User: Here is the target, an antibiotic biosynthesis monooxygenase from Rubinisphaera, or possibly one domain of it: MFVINVILQVNNADDVSEVRDNLRRAGQLSRTEPGCHLFEVCQDQNNPQTFLLCERWESKQAWEVHREAEAFTTIYQPLVLPKVERTPYFCDLIE

And here is the starting nanobody, numbered sequentially along the chain: QVQLVESGGGLVQAGDSLRLSCAASGRLSDVYRMGWFRQAPGKERERVASIYLGSDITDYADSVKGRFTISRDNAKRTLYLQMNTLKPEDTAVYYCAARDWDDNYYWGQGTQVTVSS

This is the structural model for those sequences.
Amino acid sequence: MFVINVILQVNNADDVSEVRDNLRRAGQLSRTEPGCHLFEVCQDQNNPQTFLLCERWESKQAWEVHREAEAFTTIYQPLVLPKVERTPYFCDLIE
Amino acid sequence: QVQLVESGGGLVQAGDSLRLSCAASGRLSDVYRMGWFRQAPGKERERVASIYLGSDITDYADSVKGRFTISRDNAKRTLYLQMNTLKPEDTAVYYCAARDWDDNYYWGQGTQVTVSS
Repeated sequence: MFVINVILQVNNADDVSEVRDNLRRAGQLSRTEPGCHLFEVCQDQNNPQTFLLCERWESKQAWEVHREAEAFTTIYQPLVLPKVERTPYFCDLIE
Repeated sequence: QVQLVESGGGLVQAGDSLRLSCAASGRLSDVYRMGWFRQAPGKERERVASIYLGSDITDYADSVKGRFTISRDNAKRTLYLQMNTLKPEDTAVYYCAARDWDDNYYWGQGTQVTVSS
């Protein structure tokens, strides 16, 4: 299992609503991709500019293929990434 | 996995133009953002310009907007910074930088730009 959690910090508060809507769309598409076990988009209750992407992929290769898929190339890269600071955490799952 | 080598720095007069180049090698397929940073003596390193490789969207520090242009040539694997209307406050070491999807940061060695009045 490949586990990645991503913190996205929206640079400009005025972009929060657009980023949230685009992350919703990207999440809906990403959950349908081969090898996606979980893709959840969360917003911090105390800081609306902070979003978390909770992702579980069958393998790192499945996640690398995701970076070439529709959600990533047509939504995340052009419409989200330039408006945020991205910090990924590659995790071991502790049960 | 990514190596960056800057060139094109030098001593110029205020009002001159200069073009910096950054030759990139290694695994560039994982790089999503490239840019130029600068550091003047006694100051913190600051962002000058960025380009997002998936979208080609660019961003500039306010101090250089309208004077500096970031661009790239995929065939040559080279990042450029065109610096026009140079000012003495642009004097710094300029660094090429890259950031990949695994959150690795890669830096060049830097190239000195000195603008005399």

Where does it sit?

Expert: It lies across a target surface made of helices and strands. Its CDR1 and CDR2 loops mainly meet helical residues such as Arg67, Pro78, Leu81 and Pro82, while CDR3 spans the helices and the strand running from Glu85 to Phe90. All structures and binding outcomes here are computational estimates, and none has been measured. Each variant is compared with the template, the best design so far.

User: In CDR3, Trp101 packs against the target's Arg67, Phe72, Tyr76, Gln77, Leu81 and Arg86, and Asp103 against its Pro88. Does W101F+D103N loosen the binder's hold?

Expert: No, the predicted hold is about the same, so the template stays. Phe101 keeps the target's Arg67, Phe72 and Leu81, plus a backbone hydrogen bond to Arg86, and Asn103 still meets Pro88. The binder's Arg99 loses its hydrogen bond to the target's Arg86 backbone. Tryptophan's wider reach may be dispensable, though the edits could offset each other.

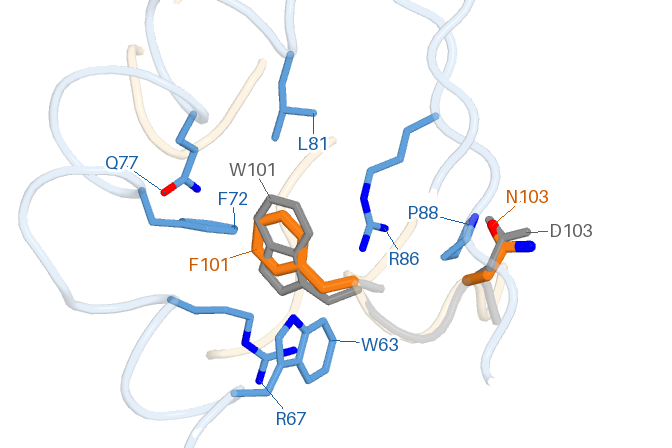
W101F+D103N near the target's Phe72, Leu81 and Pro88, with old side chains gray, new ones orange and target residues blue. Each close-up shows one of several predicted models, with close polar atoms joined by dashes; some don't hold up in repeat predictions, and the text doesn't count them.

User: Asp30 in CDR1 forms a salt bridge with the target's Arg67. How would binding shift with D30Q?

Expert: It would likely weaken. Gln30 still hydrogen-bonds to that arginine, but a neutral amide presumably cannot replace the attraction between opposite charges.

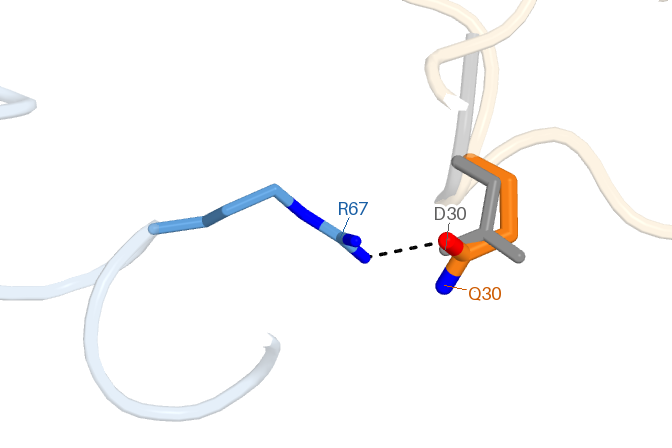
D30Q beside the target's Arg67.

User: Trp101 has that broad contact around the target's Phe72, while Tyr105 in CDR3 has no steady contact. Does W101F+Y105Q compromise recognition?

Expert: No, predicted recognition improves, and this becomes the template. Phe101 again meets the target's Arg67, Phe72 and Leu81, and Gln105 makes no lasting contact. The binder's Leu53 gains a backbone hydrogen bond to the target's Gln77, while Arg99 loses its links to the target's Glu85 and Arg86. The loops may settle differently, but the contacts don't clearly explain the gain, and neither edit can be credited alone.

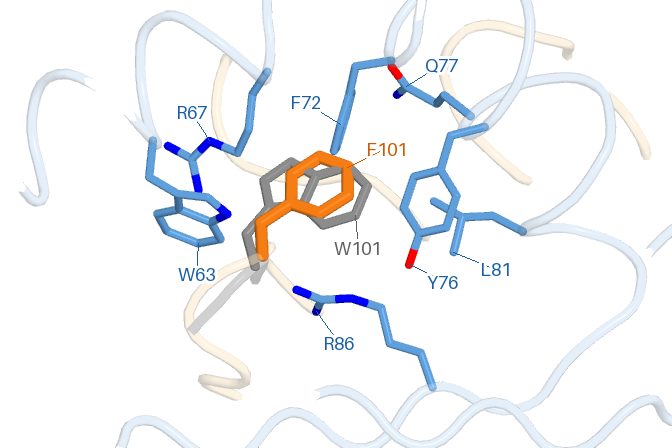
W101F among the target's Arg67, Phe72, Tyr76 and Leu81.

User: Phe101 now rests on the target's Arg67, Phe72 and Leu81. Summarise the binding consequence of F101Q.

Expert: Greatly reduced binding is predicted, and no reliable bound arrangement emerges. A flexible, polar glutamine is probably a poor substitute for a ring lying against the target's nonpolar Phe72 and Leu81.

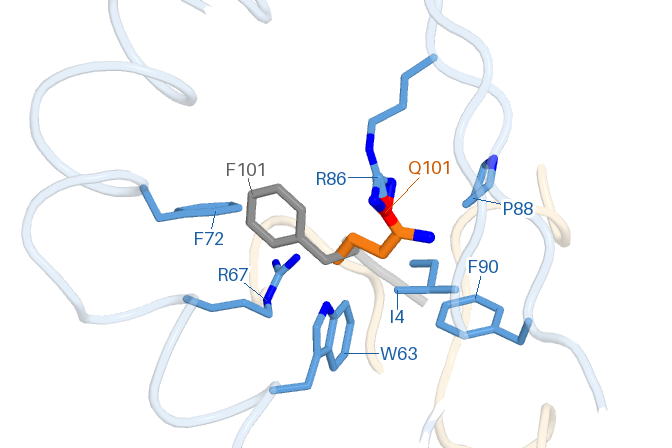
F101Q with the target's Trp63, Arg67, Phe72 and Arg86.

User: Ser55 in CDR2 sits against the target's Pro78. Does S55I reduce the hold?

Expert: Yes, the modelled hold drops sharply, although Ile55 reaches both Pro78 and Pro82 on the target. The added contact doesn't explain the loss. Perhaps the loop needs serine's small size, its hydroxyl or both.

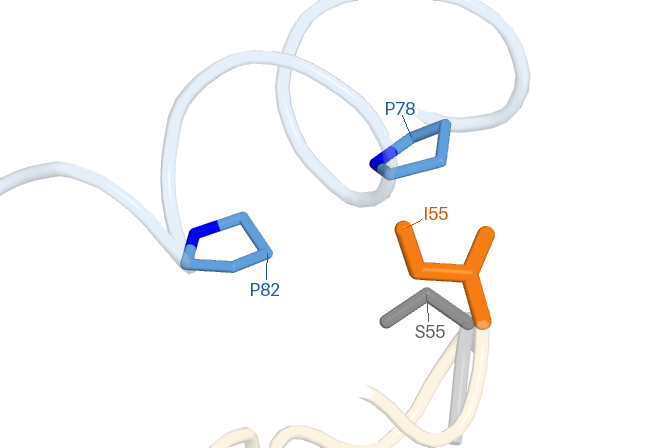
S55I next to the target's Pro78 and Pro82.

User: Tyr32 in CDR1 packs against the target's Leu81. What would Y32N do to binding?

Expert: It would likely weaken a great deal. Asn32 only grazes that leucine, which suggests that a short polar side chain cannot cover the nonpolar surface as the ring does.

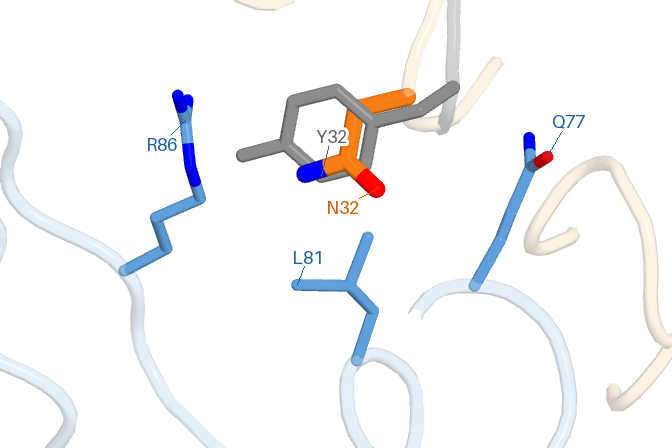
Y32N near the target's Gln77, Leu81 and Arg86.

User: Its neighbour Arg33 makes a salt bridge with the target's Glu85. Is recognition compromised by R33I?

Expert: Yes, predicted recognition suffers badly, with no dependable placement on the target. Isoleucine has neither arginine's reach nor its charge. Since the binder's Arg99 no longer pairs with the target's Glu85, that acid is probably left without a partner.

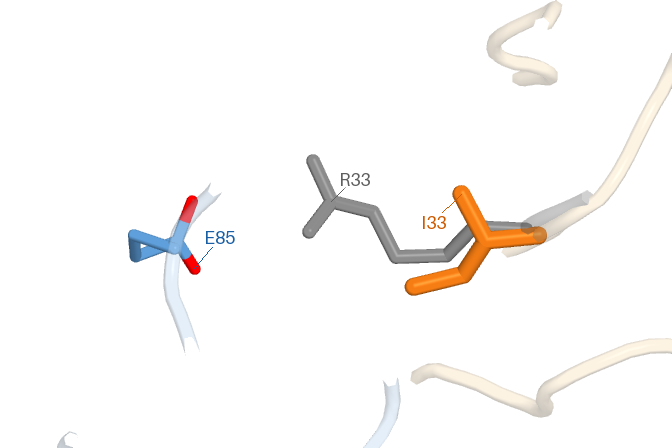
R33I laid onto the template's pose, with the target's Glu85.

User: Leu53 in CDR2 hydrogen-bonds through its backbone to the target's Gln77. Sum up the effect of L53F.

Expert: Essentially unaltered binding is expected, and the template keeps leucine. Phe53 makes the same bond. A backbone contact needs no particular side chain, which may be why the swap matters little.

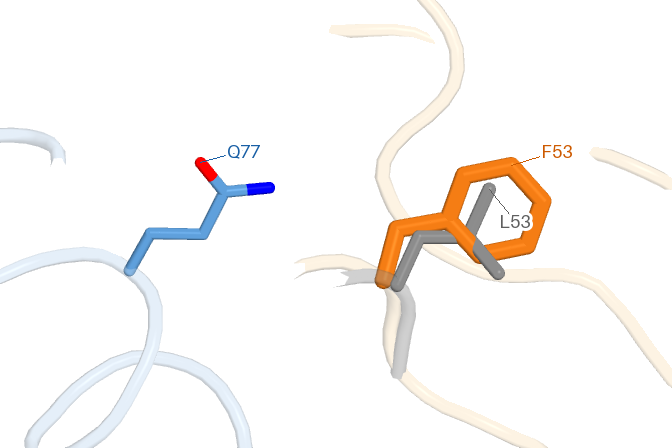
L53F beside the target's Gln77.

User: Ser55 touches the target's Pro78, and Phe101 its Arg67, Phe72 and Leu81. Does S55Y+F101V loosen the hold?

Expert: Yes, the computed hold is far weaker, and the complex has no convincing pose. Tyrosine may crowd position 55, while valine is nonpolar but may be too short to replace the ring at 101. Either or both could be responsible.

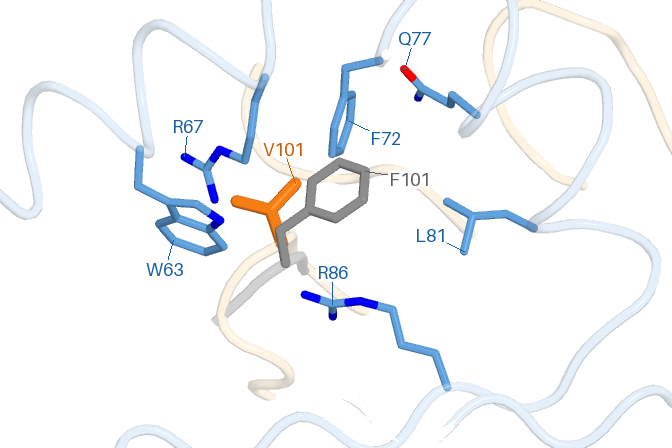
F101V laid onto the template's pose, among the target's Arg67, Phe72 and Leu81.

User: With Ser55 on the target's Pro78 and Asp103 on its Pro88, how would binding respond to S55A+D103T?

Expert: It would probably weaken severely. Ala55 and Thr103 keep those proline contacts, but the binder's Leu53 loses its bond to the target's Gln77, and Asp102 its salt bridge with the target's Lys60. These modest swaps may disturb their neighbours in both loops, though their shares of the loss can't be separated.

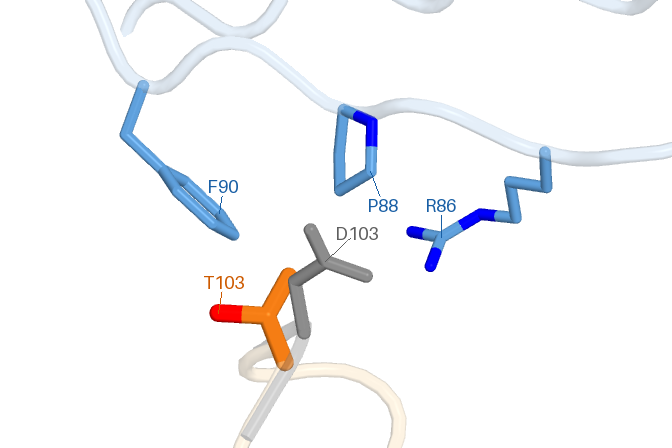
D103T near the target's Arg86, Pro88 and Phe90.

User: Leu53 bonds to the target's Gln77, and Phe101 lies against its Arg67, Phe72 and Leu81. Does L53A+F101E impair recognition?

Expert: Yes, modelled recognition is heavily impaired, and no trustworthy pose remains. Glutamate could in principle pair with the target's nearby arginines, but it also puts a charge against nonpolar residues. That would fit the F101Q result, although L53A may contribute.

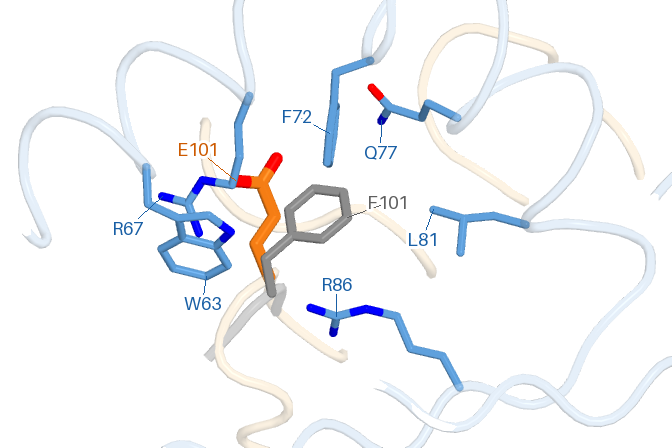
F101E laid onto the template's pose, with the target's Arg67, Phe72, Leu81 and Arg86.

User: Asp103 rests on the target's Pro88. What is the consequence of D103S alone?

Expert: Reduced binding is predicted. Ser103 still touches that proline, so the contacts offer no explanation. Aspartate's shape may help support CDR3, which would fit the similarly shaped asparagine appearing in a variant that holds level.

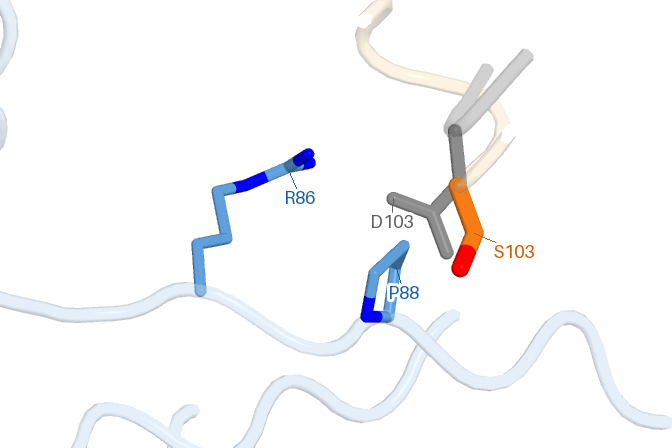
D103S beside the target's Arg86 and Pro88.

User: In CDR2, Tyr52 packs against the target's Leu81 and Pro82, and Ser55 against its Pro78. Does Y52M+S55Y reduce the hold?

Expert: Yes, the expected hold falls steeply, and the binder's position becomes uncertain. Methionine lacks the flat ring that covers those residues, and tyrosine adds bulk at 55. S55Y also appears in another much weaker variant, so the loss cannot be pinned on Y52M.

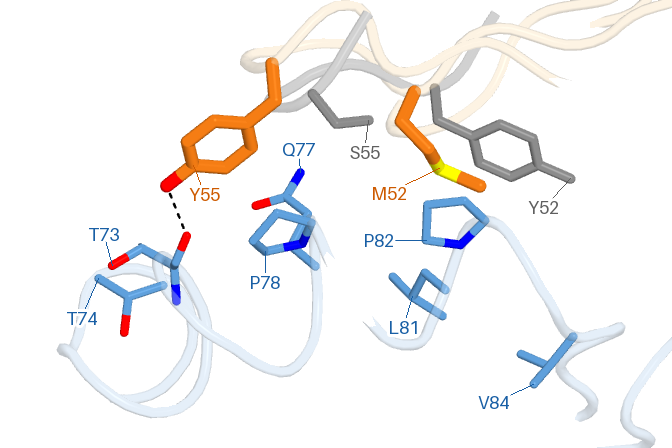
Y52M+S55Y near the target's Pro78, Leu81 and Pro82.

User: Back to Asp103 and its contact with the target's Pro88: how would binding shift with D103R?

Expert: It would likely weaken. Arg103 spreads over the target's Thr87, Pro88 and Tyr89, but the binder's Leu53 and Asp102 lose their links to the target's Gln77 and Lys60. The long, positive side chain may gain its reach by nudging the binder out of position.

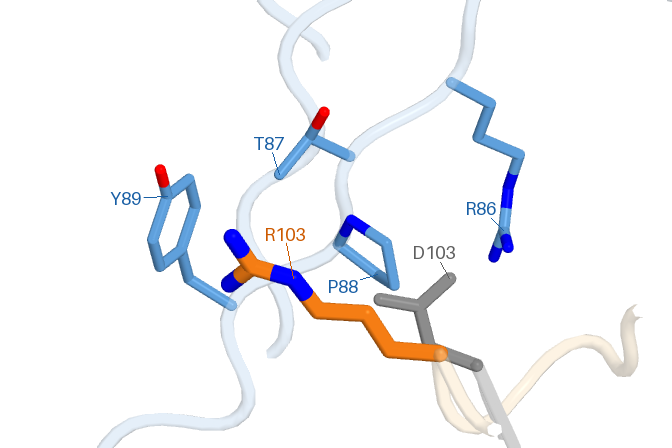
D103R along the target's Thr87, Pro88 and Tyr89.

User: Asp100 in CDR3 only brushes the target's Arg86, and Asp103 meets its Pro88. Does D100Q+D103F compromise recognition?

Expert: Yes, predicted recognition is much poorer. Gln100 remains marginal and Phe103 touches the target's Thr87 and Pro88, while the binder's Asp102 loses its salt bridge with the target's Lys60. Replacing both aspartates may reshape the loop, but neither edit is isolated here.

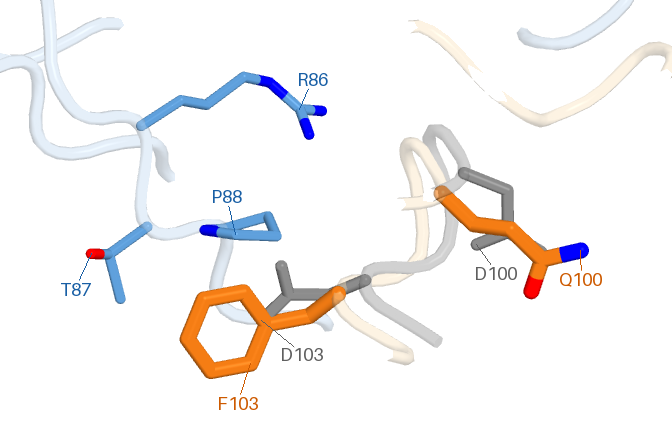
D100Q+D103F near the target's Arg86, Thr87 and Pro88.

User: Asp102 in CDR3 makes that salt bridge with the target's Lys60. Summarise the binding consequence of D102Y.

Expert: Enhanced binding is predicted, and this becomes the template. Tyr102 packs against the target's Lys60, Trp63 and Phe90 and hydrogen-bonds to its Glu64. The ring can lie against aromatic residues and lysine's hydrocarbon stem while the hydroxyl finds a polar partner, which plausibly outweighs the lost salt bridge.

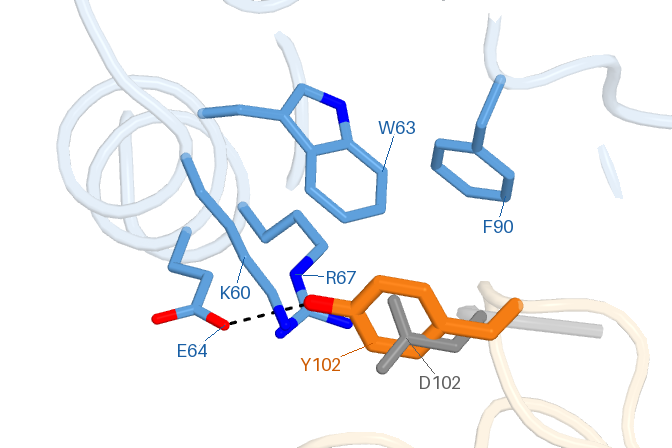
D102Y among the target's Lys60, Trp63, Glu64 and Phe90.

User: Which design comes out best overall?

Expert: The one carrying W101F+D102Y+Y105Q, which has a confidently modelled interface and is predicted to bind far better than the start: QVQLVESGGGLVQAGDSLRLSCAASGRLSDVYRMGWFRQAPGKERERVASIYLGSDITDYADSVKGRFTISRDNAKRTLYLQMNTLKPEDTAVYYCAARDFYDNQYWGQGTQVTVSS

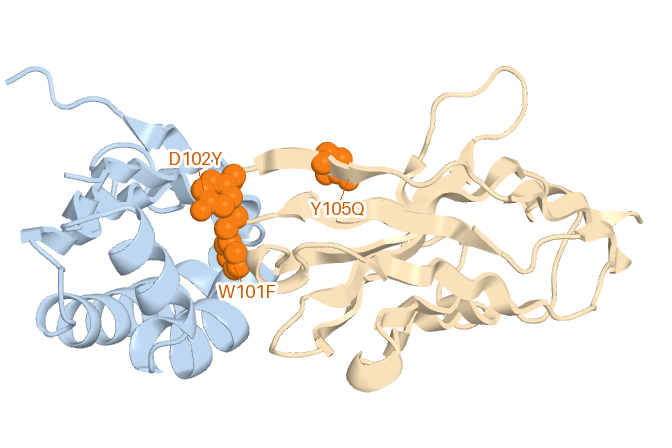
The whole final complex, with the target pale blue, the binder pale orange and the side chains that differ from the start as orange spheres.

User: So what does this target want from a binder?

Expert: The predictions favor aromatic rings on its nonpolar patches. In the binder, that means Phe101 against the target's Phe72 and Leu81, Tyr32 on its Leu81, and Tyr102 against its Trp63 and Phe90, with a hydroxyl for its Glu64. Tryptophan also serves at 101, and Tyr52 seems worth keeping, though it is never edited alone. Two charge pairs are favored as well: the binder's Asp30 with the target's Arg67, and its Arg33 with the target's Glu85.

Serine is preferred at binder position 55 and aspartate at 103, while 53 accepts leucine or phenylalanine. Gln105 comes along with Phe101, but its own contribution is unknown. The predictions argue against polar, aliphatic or acidic replacements for the ring at 101, shrinking Tyr32, removing the charge at 30 or 33, and adding bulk at 55 or 103, where touching more of the target still comes with weaker computed binding.